Side-chain changes in a minibinder against methylated-DNA--protein-cysteine methyltransferase

The target is methylated-DNA--protein-cysteine methyltransferase.

Target sequence: MTTSTNTSSHTDPTTEPSGTIGLPVASAPVYSTIIDTEIGPVLLNSDGTHLTGLYLDVSEAIDARLHKTFGVDPTPADDLEIFERTKAQLGEYFAGERTRFDLPLAAKGTEFQRQVWQALTQIPYGSTAGYGELAEMLGRPGAARAVGAANGKNPISIIVPCHRVIGADGSMTGYAWGEANKRHLLTLENSL

Starting minibinder: MDDDDDERREYRRHLEDRIRRARRLIRYLRQQPGSPEIRYYLRIAERVLRFWQRRLERFLRRQ

The predicted pose of the binder on its target:
Amino acid sequence: MTTSTNTSSHTDPTTEPSGTIGLPVASAPVYSTIIDTEIGPVLLNSDGTHLTGLYLDVSEAIDARLHKTFGVDPTPADDLEIFERTKAQLGEYFAGERTRFDLPLAAKGTEFQRQVWQALTQIPYGSTAGYGELAEMLGRPGAARAVGAANGKNPISIIVPCHRVIGADGSMTGYAWGEANKRHLLTLENSL
Amino acid sequence: MDDDDDERREYRRHLEDRIRRARRLIRYLRQQPGSPEIRYYLRIAERVLRFWQRRLERFLRRQ
């Protein structure tokens, strides 16, 4: 089931009625922490106010930083309020007690990428959507491949629910965070 | 029945892949000139490796 209900708190109210506005643009500084979750350690990024990253493969995230710099190295900051809120809400989510996240989000990416990531936040817990359906939600029929590429570059895993996008045949292959993680999340949400 | 066995093999591969990635990162970092940044990332990578090693040990025990 695909829903058009908009739950993003970062959407500018003067923008298009279709919800084509993307996630806000992330800015410096970059703060980071590592938390343990049911599915493994994850790395969080924030600008101090917004959650700007959630990466399920910490080793890969560190490797990417070492080979591509953002111009500002991340600052460890284990006790930021945004990180505490994220940890708490993830705990509730994995316990089956939370179906929606209430966190300010921002992301680095092209306008199209941020629009795709915003649209992902509208796929309800317990539901899935195809790439073609997502492309149509964005007003870009025929852009399923480009949507898939943007989905795979999602910087805020789980909370921006790229795991809820599946192939037309139910295929789970080719996901940035691996079939095991995707299967776990969808099973938790009763979507399988 | 085969679906459950496939899921278990997939999860084992996932755990082994996470360990392999963490070991590769540690090896790379140990070859770099020392700096506060390199030491911080090395500490994180070692924490990640230990997490996945413990998870694999538990999985293999099947308890």
């Amino acid at each position: 089931m695909t829903t058009s209900t908009n739950t993003s708190s970062h959407t500018d109210p003067t923008t298009e009625p279709s919800g084509t506005i993307g996630l806000p643009v992330a800015s410096a500084p970059v703060y980071s922490t590592i938390i343990d979750t049911e599915i493994g350690p994850v790395l969080l990024n924030s600008d101090g106010t917004h959650l700007t990253g959630l990466y399920l493969d910490v080793s890969e995230a560190i490797d990417a930083r070492l080979h591509k710099t953002f111009g500002v190295d991340p600052t460890p900051a284990d006790d930021l309020e945004i990180f505490e809120r994220t940890k708490a809400q993830l705990g509730e989510y994995f316990a089956g007690e939370r179906t929606r996240f209430d966190l300010p989000l921002a992301a680095k990416g092209t306008e199209f990428q941020r629009q795709v990531w915003q649209a992902l936040t509208q796929i309800p817990y317990g539901s899935t959507a195809g790439y073609g359906e997502l492309a149509e939600m964005l007003g870009r029929p025929g852009a399923a491949r480009a949507v898939g590429a943007a989905n795979g570059k999602n910087p805020i895993s789980i909370i921006v629910p790229c795991h809820r996008v599946i192939g037309a045949d139910g295929s789970m292959t080719g996901y940035a965070w691996g079939e095991a993680n995707k299967r776990h999340l969808l099973t938790l949400e009763n979507s399988l | 029945m085969d679906d459950d066995d496939d899921e278990r093999r997939e999860y084992r591969r996932h755990l082994e892949d996470r360990i392999r990635r963490a070991r590769r990162l540690i090896r790379y970092l140990r070859q770099q000139p020392g700096s506060p940044e390199i030491r911080y990332y090395l500490r994180i990578a070692e924490r990640v490796l230990r997490f996945w090693q413990r998870r694999l040990e538990r999985f293999l025990r099947r308890q």

All structures and binding effects here are computed predictions, not measurements.

Variant 1. Grafting R21E, L25Y and F51M onto the starting design is predicted to loosen its grip greatly. Originally, binder Arg21 forms salt bridges with the target's Asp57 and Glu60, Leu25 rests against target Ser59 and Ile62, and Phe51 covers target Asp36, Gly40 and Pro41. The variant cannot be placed reliably on the target. Putting glutamate beside an acidic patch is a plausible cause, though the other substitutions may contribute. The starting design remains the incumbent, the best so far.

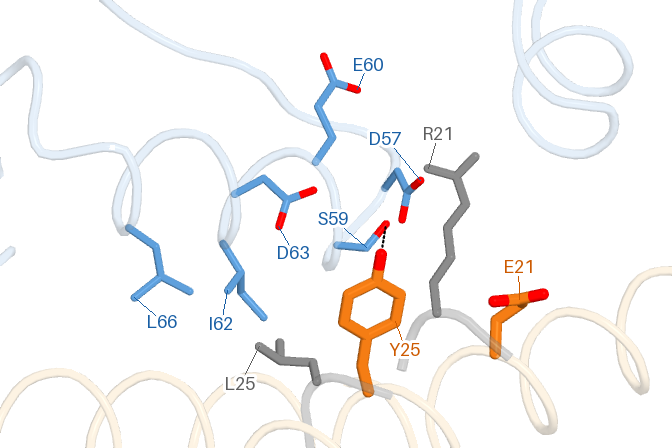
L25Y and R21E near target Asp57, Ser59, Glu60 and Ile62, with old side chains gray, new ones orange and target residues blue. Only one of the repeated predictions is pictured each time, with dashes for its possible hydrogen bonds; some don't hold up in repeat predictions, and the text doesn't count them.

Variant 2. The predicted effect of R61A on binding is about neutral. Position 61, in the binder's second helix, makes no lasting contact with the target as either arginine or alanine, so there is apparently little to lose by shortening it. The incumbent stays.

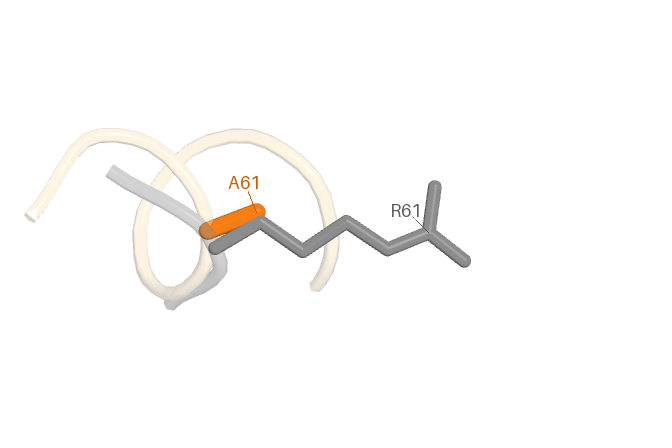
R61A, with no target residue near enough to be drawn.

Variant 3. With E10V and F51L, interaction with the target is expected to be disfavoured. Binder Glu10 has a salt bridge to target Arg183 and a hydrogen bond to the Ala180 backbone, despite lying against the like-charged Glu179; valine only grazes Ala180. Binder Leu51 still meets target Asp36 and Pro41 but leaves Gly40. The salt bridge to Asp36 passes from binder Arg47 to Arg55, which also bonds to the backbone of target Thr37. Either smaller side chain could explain the decline, and neither is kept.

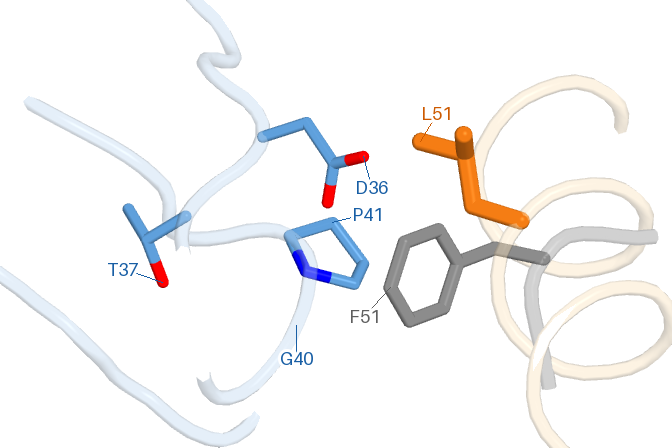
F51L beside target Asp36, Thr37, Gly40 and Pro41.

Variant 4. The R18T, E37D and I44M form of the binder is predicted to grip the target much less tightly. Binder Thr18 gives up the arginine's packing and salt bridge with target Asp57, while Asp37 stays near the like-charged target Asp73. Binder Ile44 spans target Ile34 and Ile62, but methionine reaches only Ile34. The binder's Glu10, Arg21 and Arg55 also lose polar links, so the damage looks widespread and cannot be assigned to one substitution. The incumbent holds.

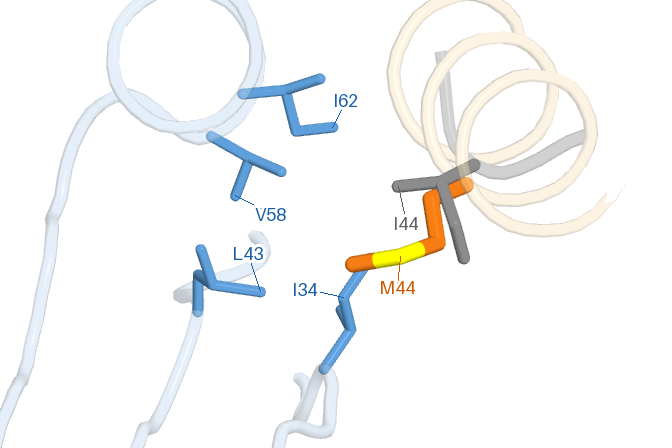
I44M among target Ile34, Leu43, Val58 and Ile62.

Variant 5. Adding R47H to the incumbent improves its modelled grip. In the binder's second helix, histidine lies against target Ile34 as arginine does, and replaces the salt bridge to target Asp36 with a hydrogen bond. A compact, less flexible ring may suit a spot that is both greasy and polar. Farther off, binder Leu29 picks up target Leu66, while binder Glu7 and Glu10 lose their hold on target Arg183, so the benefit may not be purely local. This becomes the incumbent.

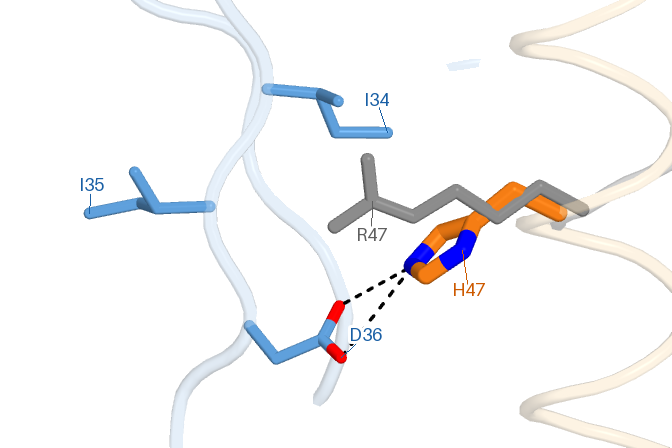
R47H next to target Ile34, Ile35 and Asp36.

Variant 6. The computed effect of Y40L, Y41I and H47R on binding is strongly negative. In the incumbent, binder Tyr40 leans on target Pro76, and Tyr41 sits against target Ile62, Leu66 and Pro74. No dependable binding arrangement emerges for the variant. H47R undoes the previous gain, but the starting design docks with that arginine, so losing the tyrosines is the likelier main problem. The incumbent is unchanged.

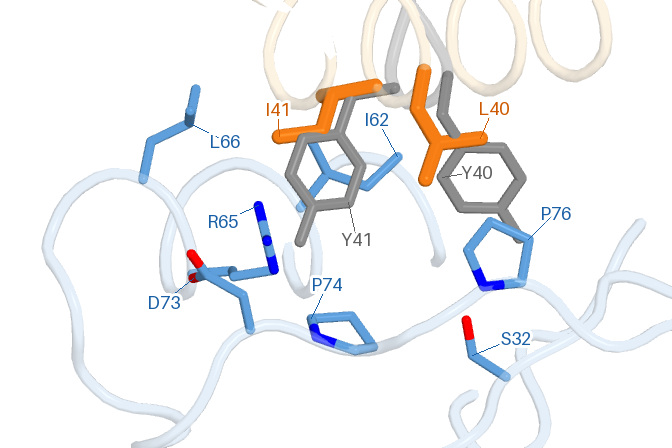
Y41I and Y40L near target Ile62, Leu66, Pro74 and Pro76.

Variant 7. Under A22G, Y41N and V48L, interaction with the target is predicted to be heavily disfavoured. Binder Asn41 keeps target Ile62 and hydrogen-bonds to Arg65, but leaves Leu66 and Pro74. Binder Leu48 adds target Ser59 to the valine's partners, Pro41 and Val58. Binder Gly22 loses alanine's faint touch on Ser59, and binder Arg21 parts from target Glu60. Reduced hydrophobic cover at 41 and glycine's tendency to destabilise helices are both reasonable suspects. Nothing carries forward.

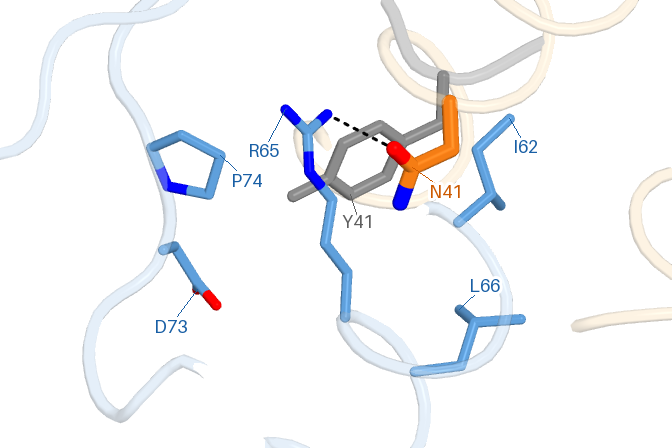
Y41N beside target Ile62, Arg65, Leu66 and Pro74.

Variant 8. The Y40I form grips the target less tightly in the prediction. Binder position 40 touches target Pro76 with either side chain, so the contacts alone do not explain this. Aromatic rings often stack well on proline, and isoleucine may be a poorer substitute, which would also fit variant 6. Tyr40 stays.

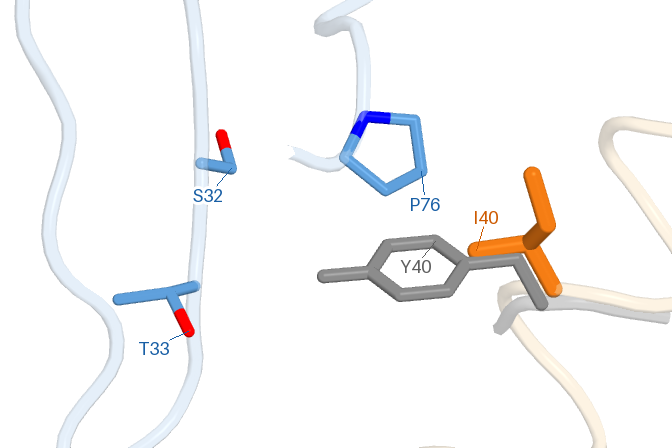
Y40I near target Ser32, Thr33 and Pro76.

Variant 9. Introducing A22K is expected to loosen the incumbent's grip considerably. Alanine, in the binder's first helix, just brushes target Ser59, whereas lysine hydrogen-bonds to the backbone of target Val58. Meanwhile binder Arg21 loses its salt bridges to target Asp57 and Glu60, and binder Leu25 comes off target Ile62. The long side chain seems to gain its bond by displacing its neighbours. Ala22 is retained.

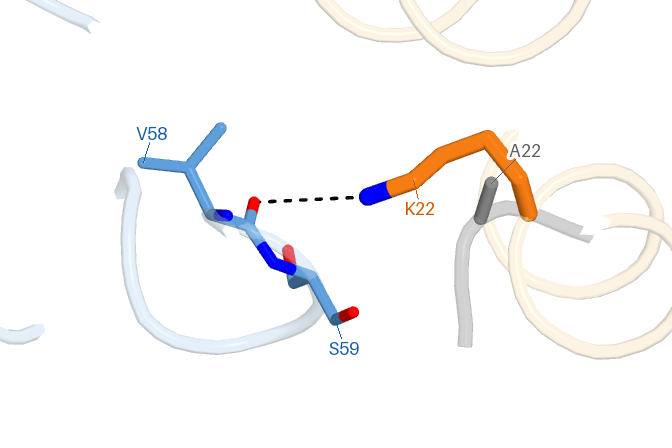
A22K next to target Val58 and Ser59.

Variant 10. The modelled effect of R21E and H47E on binding is severely negative. Binder Glu21 replaces the partner of target Asp57 and Glu60, and Glu47 replaces the histidine bonded to target Asp36. The variant finds no convincing position on the target. Both substitutions put negative charge where acidic residues await, so repulsion is a natural reading, as in variant 1, although neither is tested alone. The incumbent stands.

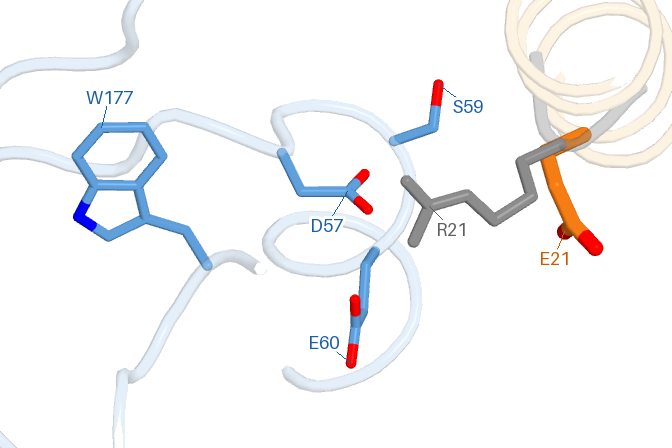
R21E near target Asp57, Ser59, Glu60 and Trp177.

Variant 11. With D17N, interaction with the target is predicted to be essentially unaffected. Neither aspartate nor asparagine at this position in the binder's first helix engages the target consistently, so the charge here seems to matter little. The substitution is not adopted.

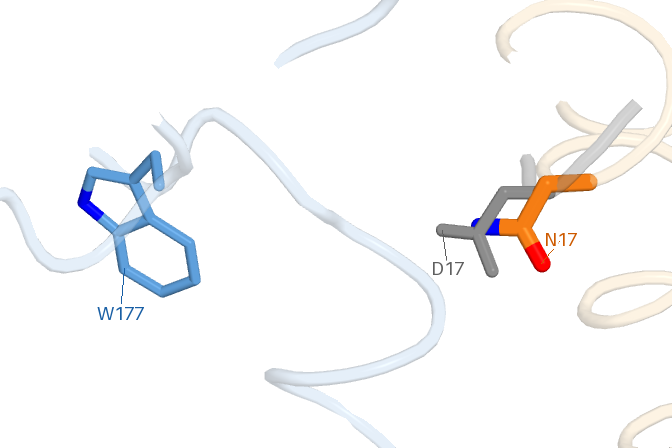
D17N with target Trp177.

Variant 12. The L25S, Y41W and V48R form is computed to grip the target less tightly. The binder shifts: its Trp41 moves to target Leu43 and His67, hydrogen-bonding to the latter, and its Arg48 leaves target Val58 and forms salt bridges with Asp57 and Asp63. Binder Ser25 only skims target Glu60, in place of leucine's packing on Ser59 and Ile62. Binder Tyr28 and Leu29 both release target Leu66, and Arg21 lets go of Glu60. The new polar links apparently fail to repay the lost hydrophobic fit, and the incumbent remains.

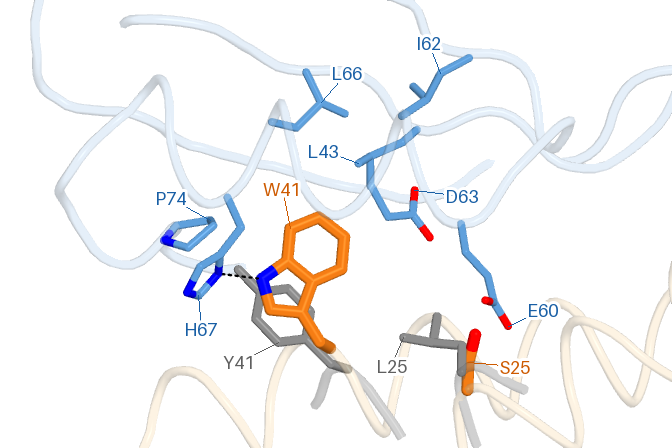
Y41W and L25S near target Leu43, Glu60, Ile62, Leu66 and His67.

Variant 13. Grafting R21K and E37L onto the incumbent improves its predicted grip. Binder Lys21 keeps the salt bridge to target Asp57 but not to Glu60. Binder Glu37 has no stable partner, whereas leucine settles against target Asp73 and Pro74. Binder Glu7 and Glu10 also regain target Arg183. Replacing an acid near Asp73 with a hydrophobic side chain is an appealing explanation, but its share cannot be separated from the lysine's. Both substitutions join R47H in the new incumbent.

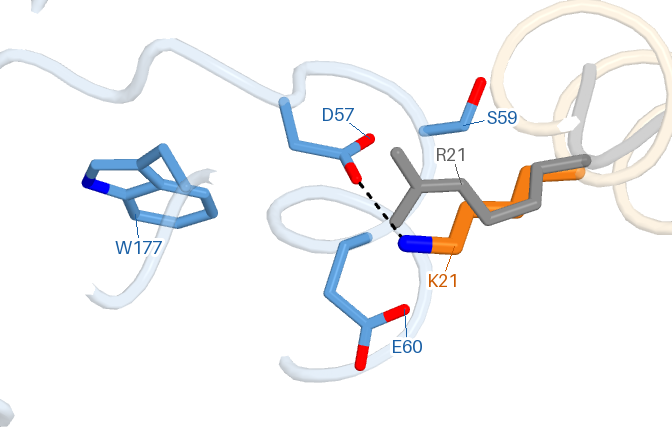
R21K near target Asp57, Ser59, Glu60 and Trp177.

Variant 14. The expected effect of R18M, F51W and W52Y on binding is positive. Binder Met18 still lies against target Asp57, without the salt bridge. Binder Trp51 trades the phenylalanine's contact with target Asp36 for Ile39 while keeping Gly40 and Pro41. Binder Tyr52 holds only Pro41, where tryptophan also meets Gly40. Binder His47 now reaches Pro41 too, though Glu10 loses its bond to the backbone of target Ala180. The rings may fit this stretch of the target better, but no substitution is isolated. All three carry forward.

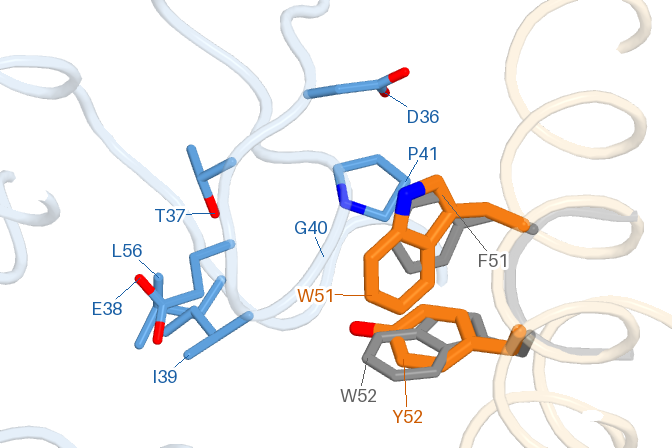
F51W and W52Y beside target Asp36, Ile39, Gly40 and Pro41.

Variant 15. Under E10N, A22R and I44V, the predicted interaction is strongly disfavoured. Binder Asn10 drops the glutamate's contacts with target Glu179, Ala180 and Arg183. Binder Val44 keeps target Ile34 and gains Leu43 and Val58, but loses Ile62. Binder Arg22 forms a salt bridge with target Asp57 and a hydrogen bond with Ser59, while binder Met18 leaves Asp57. This echoes variant 9, suggesting that a long side chain at 22 disturbs its neighbours, though the other substitutions may share the blame. The incumbent stays.

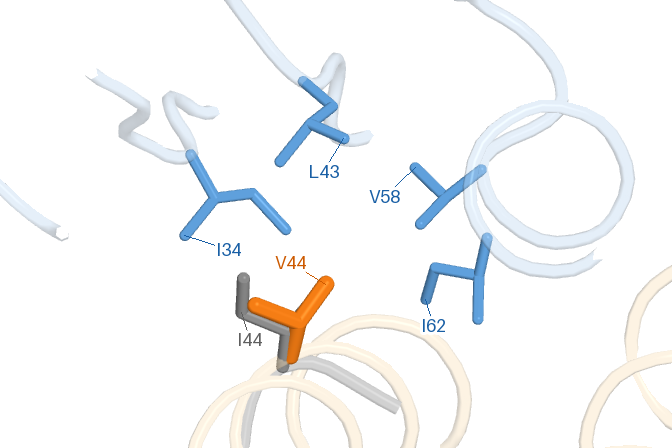
I44V among target Ile34, Leu43, Val58 and Ile62.

Variant 16. The E10F, R12E and Y28K form is predicted to grip the target about as tightly as the incumbent. Binder Phe10 loses the glutamate's contacts, including the salt bridge to target Arg183, and binder position 12 has no regular partner before or after. Binder Lys28 exchanges tyrosine's packing on target Leu66 for a salt bridge to Asp63 and a hydrogen bond to His67. Binder Leu29 takes over Leu66, and Trp51 adds target Glu38. Gains may offset losses, or Glu10 may simply contribute little. The incumbent is kept.

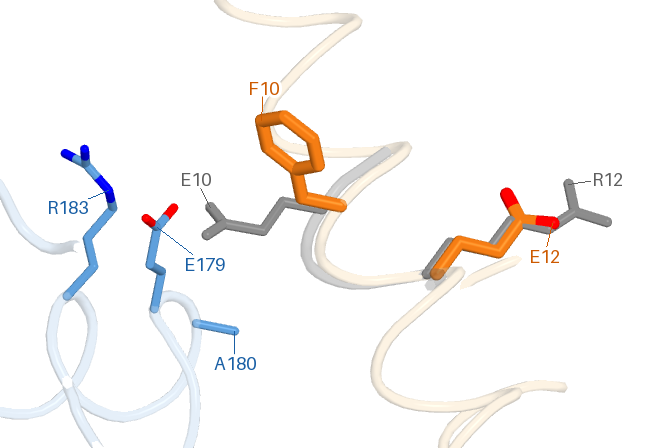
E10F and R12E near target Glu179, Ala180 and Arg183.

The best design overall is variant 14, carrying R18M, R21K, E37L, R47H, F51W and W52Y. It is predicted to bind far better than the starting design, with a confidently modelled interface.

Final sequence: MDDDDDERREYRRHLEDMIRKARRLIRYLRQQPGSPLIRYYLRIAEHVLRWYQRRLERFLRRQ

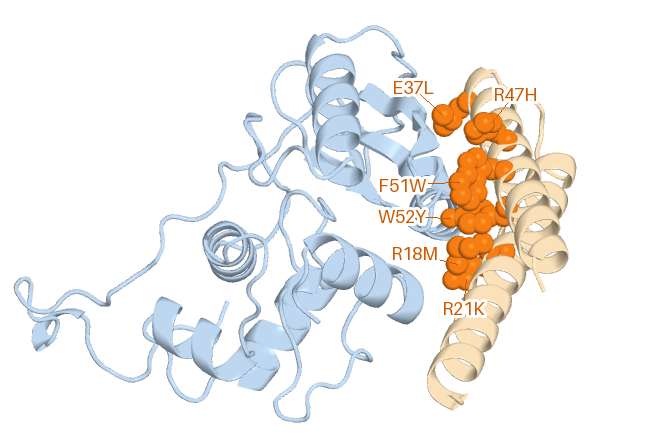
The whole final complex, with the target pale blue, the binder pale orange and side chains that differ from the start as orange spheres.

For this target, the predictions favour hydrophobic cover of its Ile34, Val58, Ile62 and Leu66, supplied by the binder's Leu25, Tyr41, Ile44 and Val48, with Tyr28 more replaceable. They also favour rings against the target's prolines: binder Tyr40 on Pro76, and Trp51 and Tyr52 around Pro41. Histidine is preferred to arginine at binder 47, facing target Asp36. The best design also has a positive charge at 21 and methionine at 18 against target Asp57, and leucine at 37 against target Asp73 and Pro74. Of these preferences, those at 40 and 47 come from single substitutions, while the others rest on grouped changes and modelled contacts.

The predictions argue against acids at binder 21 and 47, long basic side chains in place of Ala22, and giving up hydrophobic packing for extra polar bonds. The link from binder Glu10 to target Arg183 appears dispensable, and the changes tried at binder 17 and 61 make little predicted difference.